# Side-chain substitutions in a nanobody against ribosomal protein L31e

The starting design is a 125-residue nanobody with no reliably modelled position on its target, the 50S ribosomal protein L31e from an unclassified Candidatus Bathyarchaeota archaeon.

Target sequence: MSLVMVRIPKKIAKQWVLRHEKDGLDEYNISIFLKLQYELKNYELTPERLLLFTMHFQKRGGQPMRAKLWVRERKINDVVELILIRAHAEPL

Starting nanobody: QVQLVESGGGSVQAGGSLRLSCAASGKTGKMNAAGWFRQAPGKEREGVAALASDGVFTYYADSVKGRFTVSLDNAKNTVYLQMNSLKPEDTALYYCAAAFGEYEGNFRDGPTLYWGQGTQVTVSA

Folding the sequences together gives this model.
């Protein structure tokens, strides 16, 4: 099995992820989500050749949310790097 | 340092049920997310189910939705897969995967996903 690594750029972490902490997101649960969903092959390939993941999430008692996560896949030897390029979340 | 051990596999008739367990040993911290995968002979490995311990996400493959339930017991550091209404096409080697722990400064590459060795499930027609 390949080693899968997730990279969340500092700009996205400090701006988008922190904005959605109230909705239940953090870098840790996004990273785990992406690793699991990649191994599950639960994503779409976009025309830009990015992987598009859909994450349904909800903090207890909070607004149900849906995020779209655009990810660049880079394979180097036995390592797969998943780089979060763009993210957007909306109420369900 | 972290070992995941699956158990609960075996042979059953179509329509039967099995419950798989995946227990973590070693110094791990909290199991924050886990998933189940399977591989049948001559086929590619496929995902079955996954969840986050805090409930932020849950996933089921369409082929098992409504029949399988994934759950996690943090007190035992164990993830379960309850498999009901089993079909011959569910025959496979089932693997668990899990992520553990508190942030200890390894977020540069994200949390590590650990894998079990697998447990065989065989469903007879």
């Amino acid at each position: 099995m390949s080693l899968v690594m997730v990279r969340i750029p500092k700009k996205i972490a400090k701006q988008w992820v922190l904005r959605h902490e109230k909705d239940g997101l953090d870098e840790y649960n996004i990273s785990i989500f992406l690793k699991l969903q990649y191994e599950l092959k639960n994503y779409e390939l976009t025309p830009e050749r990015l992987l598009l993941f859909t994450m349904h999430f909800q903090k207890r008692g909070g607004q149900p949310m849906r995020a779209k996560l655009w990810v660049r896949e880079r394979k180097i030897n036995d390592v797969v790097e998943l780089i979060l390029i763009r993210a957007h979340a909306e109420p369900l | 340092q972290v070992q995941l051990v699956e158990s609960g596999g075996g042979s059953v008739q179509a329509g039967g049920s099995l419950r798989l367990s995946c227990a973590a040993s070693g110094k791990t911290g909290k199991m924050n997310a886990a998933g189940w995968f399977r591989q049948a002979p001559g086929k590619e490995r496929e995902g079955v189910a996954a969840l986050a311990s805090d409930g932020v996400f849950t996933y089921y493959a369409d082929s098992v939705k409504g029949r399988f339930t994934v759950s996690l017991d943090n007190a035992k550091n164990t993830v379960y897969l309850q498999m009901n209404s089993l079909k011959p096409e569910d025959t496979a080697l089932y693997y668990c995967a899990a992520a553990f722990g508190e942030y200890e400064g390894n977020f540069r590459d994200g949390p590590t996903l650990y894998w079990g060795q697998g447990t065989q499930v065989t469903v007879s027609a």

All structures and binding effects here are computed, and however plausible they look, none has been measured. Each variant is built on and compared with the reference, the best design so far. Residues are numbered sequentially along each chain, not by an antibody scheme.

## F57S, R108G and P111L

The binder loses an aromatic ring in CDR2 and an arginine and a proline in CDR3, none with known contacts. The combination is predicted to be damaging. Its placement stays uncertain, so contacts cannot explain why.

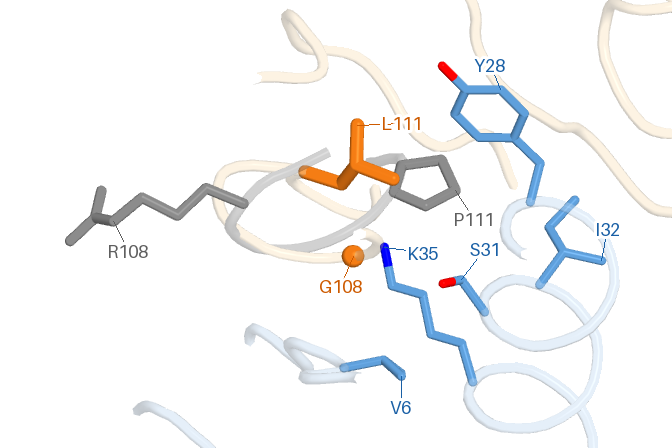
P111L and R108G with target Y28, S31, I32 and K35, showing old side chains in gray, new ones in orange and target residues in blue. The close-ups each come from a single predicted structure, whose polar contacts are dashed; the discussion ignores those that don't recur across predictions.

## F57S, R108T and P111F

The same unplaced binder positions now take serine, threonine and phenylalanine. This variant also scores below the reference, again without a dependable pose. Both sets share F57S, but neither isolates it.

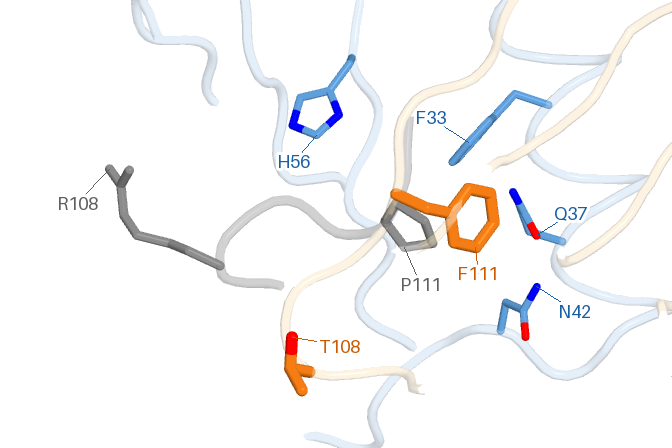
P111F and R108T with target F33, Q37, N42 and H56, the old binder laid onto the new pose.

## F107Y

Binder F107, in CDR3 and without an assigned partner, gains a hydroxyl. The substitution is predicted to be tolerated. It does nothing to settle the pose, and the reference stands.

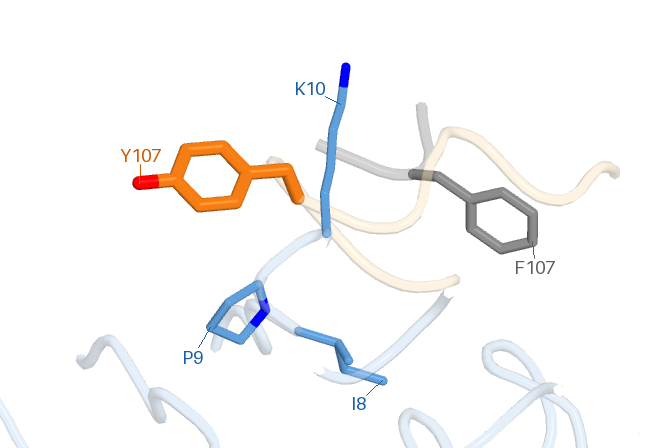
F107Y with target I8, P9 and K10, the old binder laid onto the new pose.

## A99R

A long, charged side chain replaces the binder's small A99 in CDR3, whose contacts are unknown. The result is inferior by the score. Arginine may be hard to accommodate here, though no trustworthy pose shows this.

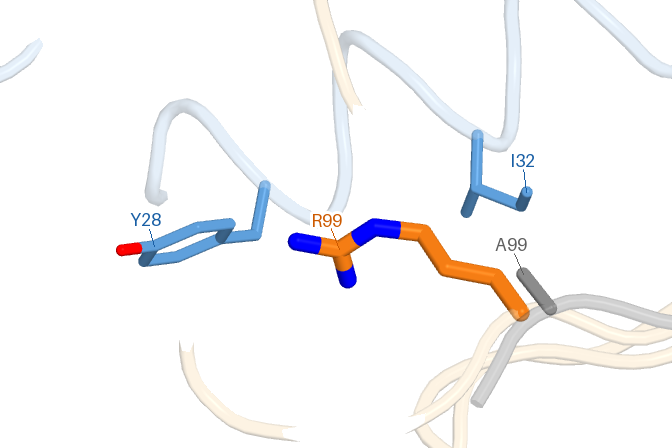
A99R with target Y28 and I32.

## R108G

Binder R108, still without defined contacts, now loses its side chain as the only substitution. The variant scores level with the reference and remains unplaced. This suggests that the earlier loss involved F57S or P111L, perhaps jointly with R108G.

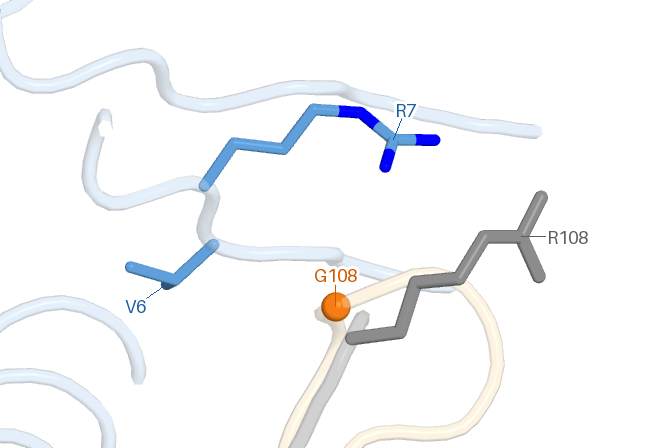
R108G with target V6 and R7.

## G35Y, Y59H and F107M

One unplaced residue changes in each binder CDR, adding bulk at 35, a smaller ring at 59 and a flexible chain at 107. Together they are predicted to be damaging. No reliable interface emerges to show which is responsible.

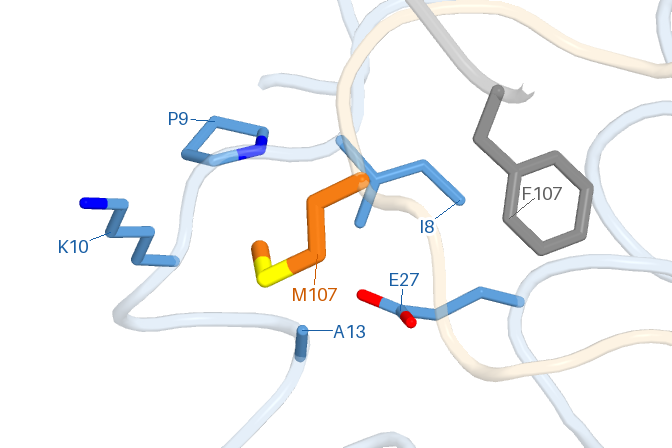
F107M with target I8, P9, K10, A13 and E27, the old binder laid onto the new pose.

## F107M, D109N and P111D

Within the binder's CDR3, where contacts remain undefined, methionine replaces a ring and a negative charge moves from 109 to 111. The score is essentially unchanged. The pose is still uncertain, and the set is not kept.

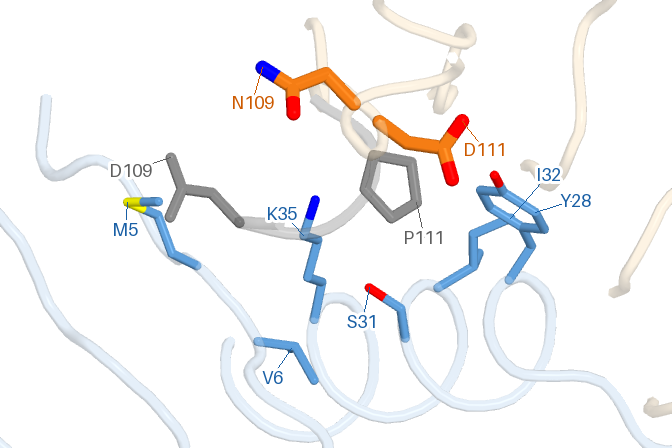
P111D and D109N with target M5, V6, Y28, S31, I32 and K35.

## V56T

Binder V56 in CDR2, with no established partner, becomes a polar residue of similar shape. This is predicted to be tolerated, but it leaves the nanobody unplaced and is set aside.

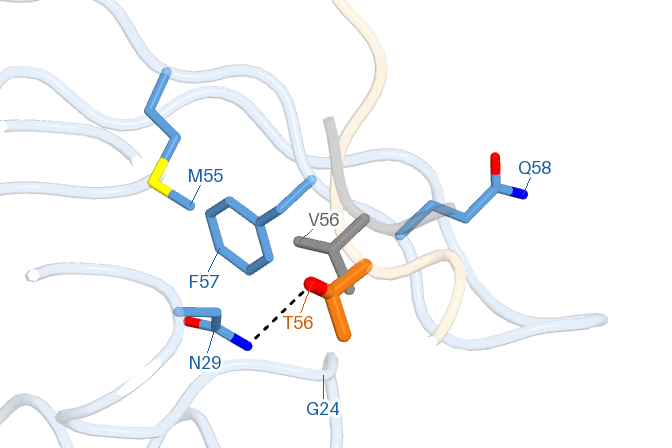
V56T with target G24, N29, M55, F57 and Q58.

## N32Y

An aromatic ring replaces the amide of binder N32 in CDR1, whose contacts are also unresolved. The variant scores about the same as the reference. No dependable pose appears, so the starting design remains the reference.

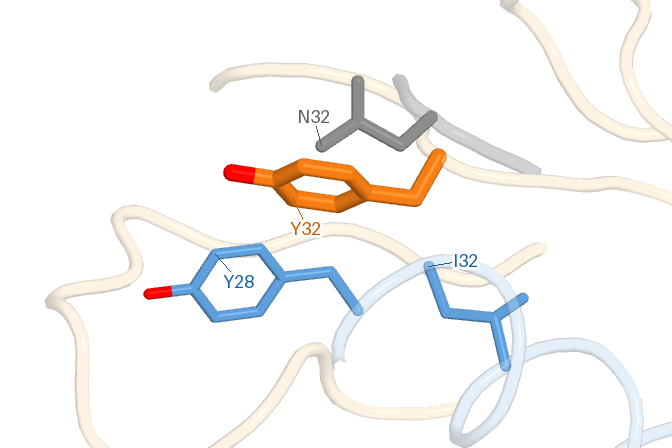
N32Y with target Y28 and I32.

## Y103R

Binder Y103 in CDR3, which has no assignable contacts, becomes arginine. The substitution is predicted to be advantageous and is carried forward.

The nanobody now has a credible pose, with R103 lying against Y28 on a target helix. Arginine can rest its flat, charged end on an aromatic ring, and the nearby acidic target residue D26 may also favor a positive charge.

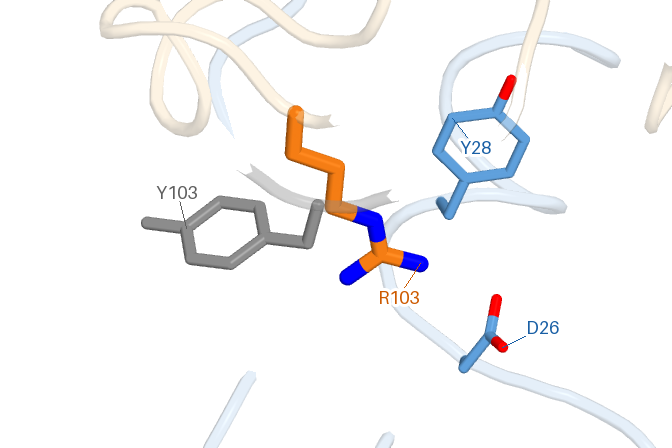
Y103R with target D26 and Y28.

## G101L

Binder G101 in CDR3 only grazes target Y28, and leucine adds a branched side chain there. The variant scores below the new reference, and its placement becomes unreliable. There may be too little room beside Y28, or the loop may need glycine's backbone freedom.

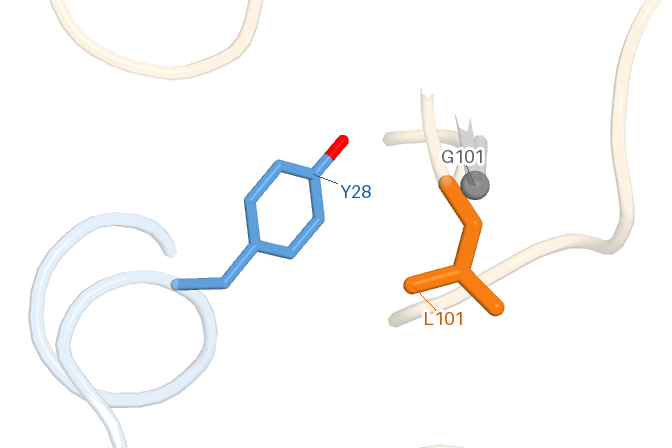
G101L with target Y28.

## F107I

Binder F107, in marginal contact with target E27, becomes isoleucine. This is predicted to be tolerated. I107 sits more fully against E27, but a nonpolar chain beside an acidic residue seems to add little, and F107 stays.

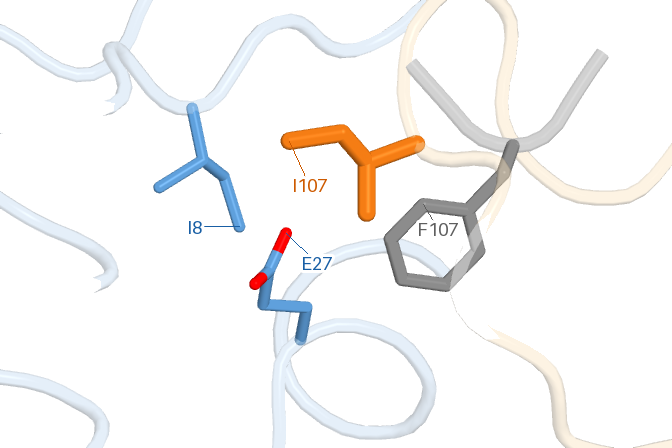
F107I with target I8 and E27.

## Y59R, G101M and D109E

Binder Y59 rests against target L40 and N42, and G101 brushes Y28. Binder D109 contacts target M5, forms a salt bridge with R7, and makes hydrogen bonds involving the backbone with V6 and K35. The triple substitution is inferior by the score, and the pose is no longer dependable. Bulk at 101 is a suspect, given G101L, but losing the ring at 59 or lengthening the acid at 109 could also matter.

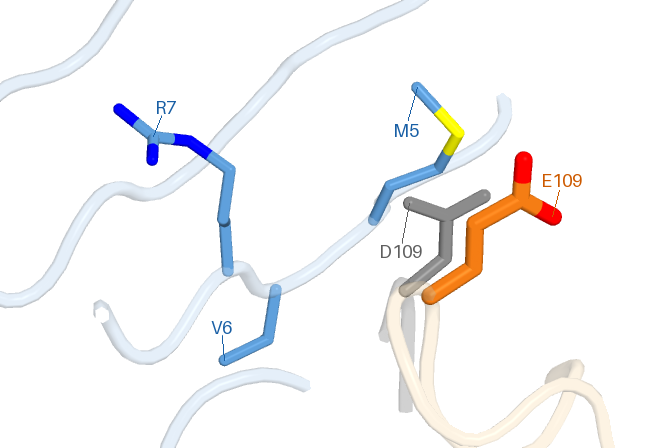
D109E with target M5, V6 and R7.

## F57I

Binder F57 lies against target F33 and L36, and isoleucine keeps the position hydrophobic while changing its shape. The variant scores far above the reference and replaces it.

I57 contacts target L25, N29, F33 and M55, a largely nonpolar patch where a loop, a helix and a strand meet. A compact, branched chain probably fits here better than a flat ring.

The wider interface adjusts too. Binder S53 gains a hydrogen bond to target N29, while framework F37 leaves target L36 and E39. Framework R45 trades its salt bridge with E39 for a hydrogen bond to that residue's backbone, and comes near the like-charged target K41. The gain may therefore reflect the seating of the whole nanobody.

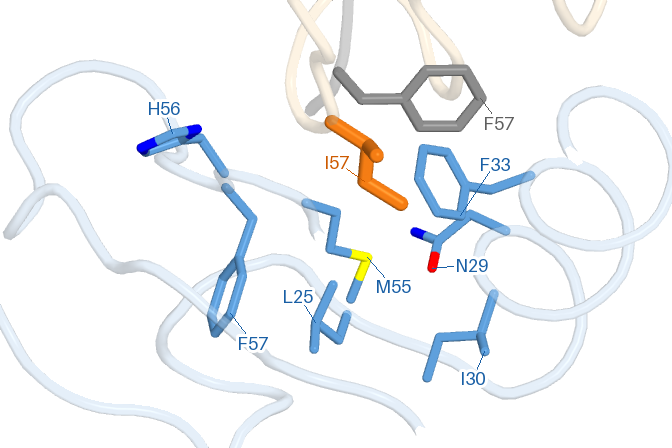
F57I with target L25, N29, F33 and M55.

## G110Y

Binder G110 in CDR3 lightly touches target K35, and tyrosine introduces a large ring. The substitution is predicted to be severely damaging.

Y110 hydrogen-bonds to target E27 and lies against E27, Y28 and S31, but the pose shifts. Binder A33 loses target I32, while binder F37 and R45 return to their earlier contacts. The ring apparently makes room for itself at the expense of the overall fit, so new local contacts need not mean a better design.

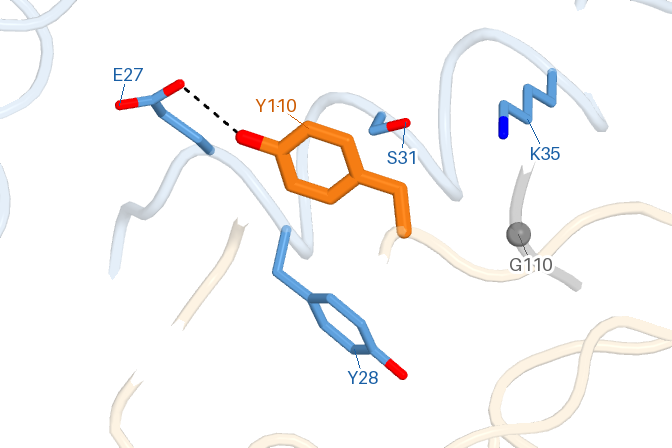
G110Y with target E27, Y28, S31 and K35.

## A99L, F107L and L113I

In the binder's CDR3, A99 contacts target I32, F107 now lies along E27, Y28 and S31, and L113 meets L36 and E39. With all three substituted, the variant is superior by the score and becomes the reference.

L99 reaches target I32, K35 and L36. L107 keeps Y28 and S31 but leaves E27, I113 meets M1 and E39, and binder A52 gains contact with I32. Leucine at 99 plausibly fills nonpolar space along the helix without the charge and length of the arginine tried earlier, although no variant isolates its contribution.

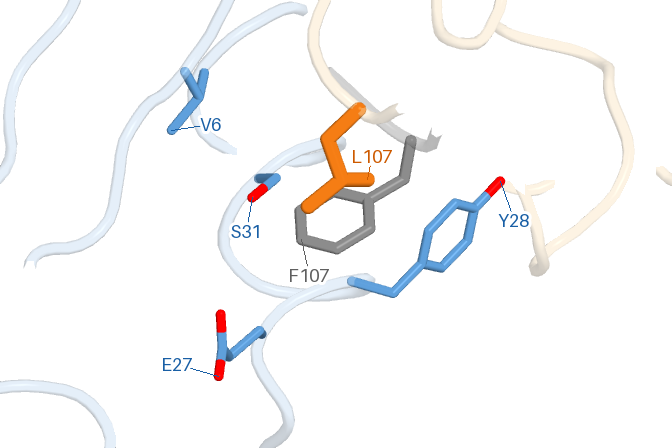
F107L with target V6, E27, Y28 and S31.

## G35A, Y59H and G101S

Binder G35 skims target L36, Y59 now rests on F33, Q37 and N42, and G101 grazes Y28. The variant gives both glycines small side chains and shrinks the ring at 59. It scores far below the reference and cannot be placed reliably. Crowding at either glycine or weaker packing at 59 could be responsible.

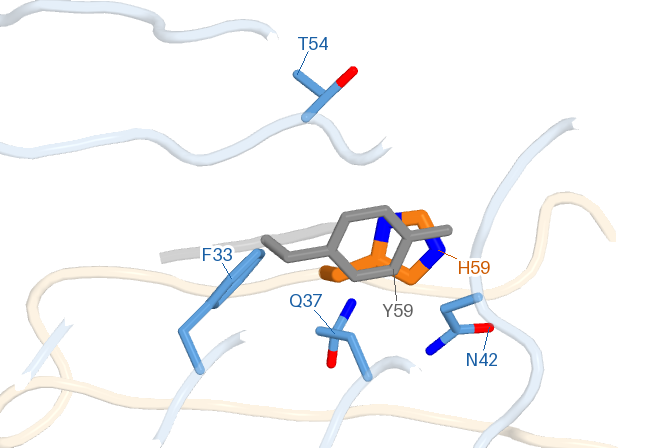
Y59H with target F33, Q37, N42 and T54.

## What this target wants from a binder

The best design carries F57I, A99L, Y103R, F107L and L113I. It scores far above the start and has a confidently modelled interface.

Final nanobody: QVQLVESGGGSVQAGGSLRLSCAASGKTGKMNAAGWFRQAPGKEREGVAALASDGVITYYADSVKGRFTVSLDNAKNTVYLQMNSLKPEDTALYYCAALFGEREGNLRDGPTIYWGQGTQVTVSA

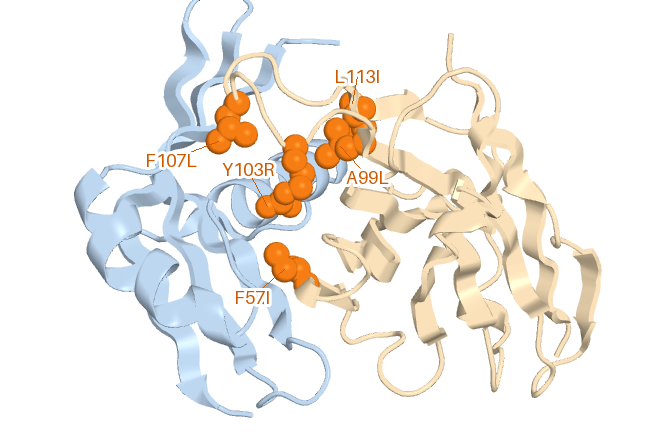
The whole final complex, with the target in pale blue, the binder in pale orange and side chains that differ from the start as orange spheres.

The predictions favor covering the target helix from Y28 to L40 with mostly nonpolar side chains. The clearest preferences, each shown by a single substitution, are isoleucine at binder 57, against target L25, F33 and M55, and arginine at binder 103, which in the final model contacts Y28 and forms a salt bridge with D26. Aliphatic residues at binder 99, 107 and 113 are favored as a group.

Other contacts support this core, though their individual value is less certain. Binder A33, A52 and P111 surround target I32, Y59 covers F33, and framework F37 and W115 meet L40. Binder N32 and S53 hydrogen-bond to target Y28 and N29. Binder V56 and T58 pair backbone to backbone with Q58 and H56 of a target strand.

The predictions disfavor bulk in place of binder G101 or G110, and arginine at 99. Replacing G35 or Y59, or putting serine at 57, also accompanies lower scores, but only in combinations. Overall, they favor moderately sized hydrophobic residues, a positive charge beside target D26 and Y28, and glycine where CDR3 passes close to the helix.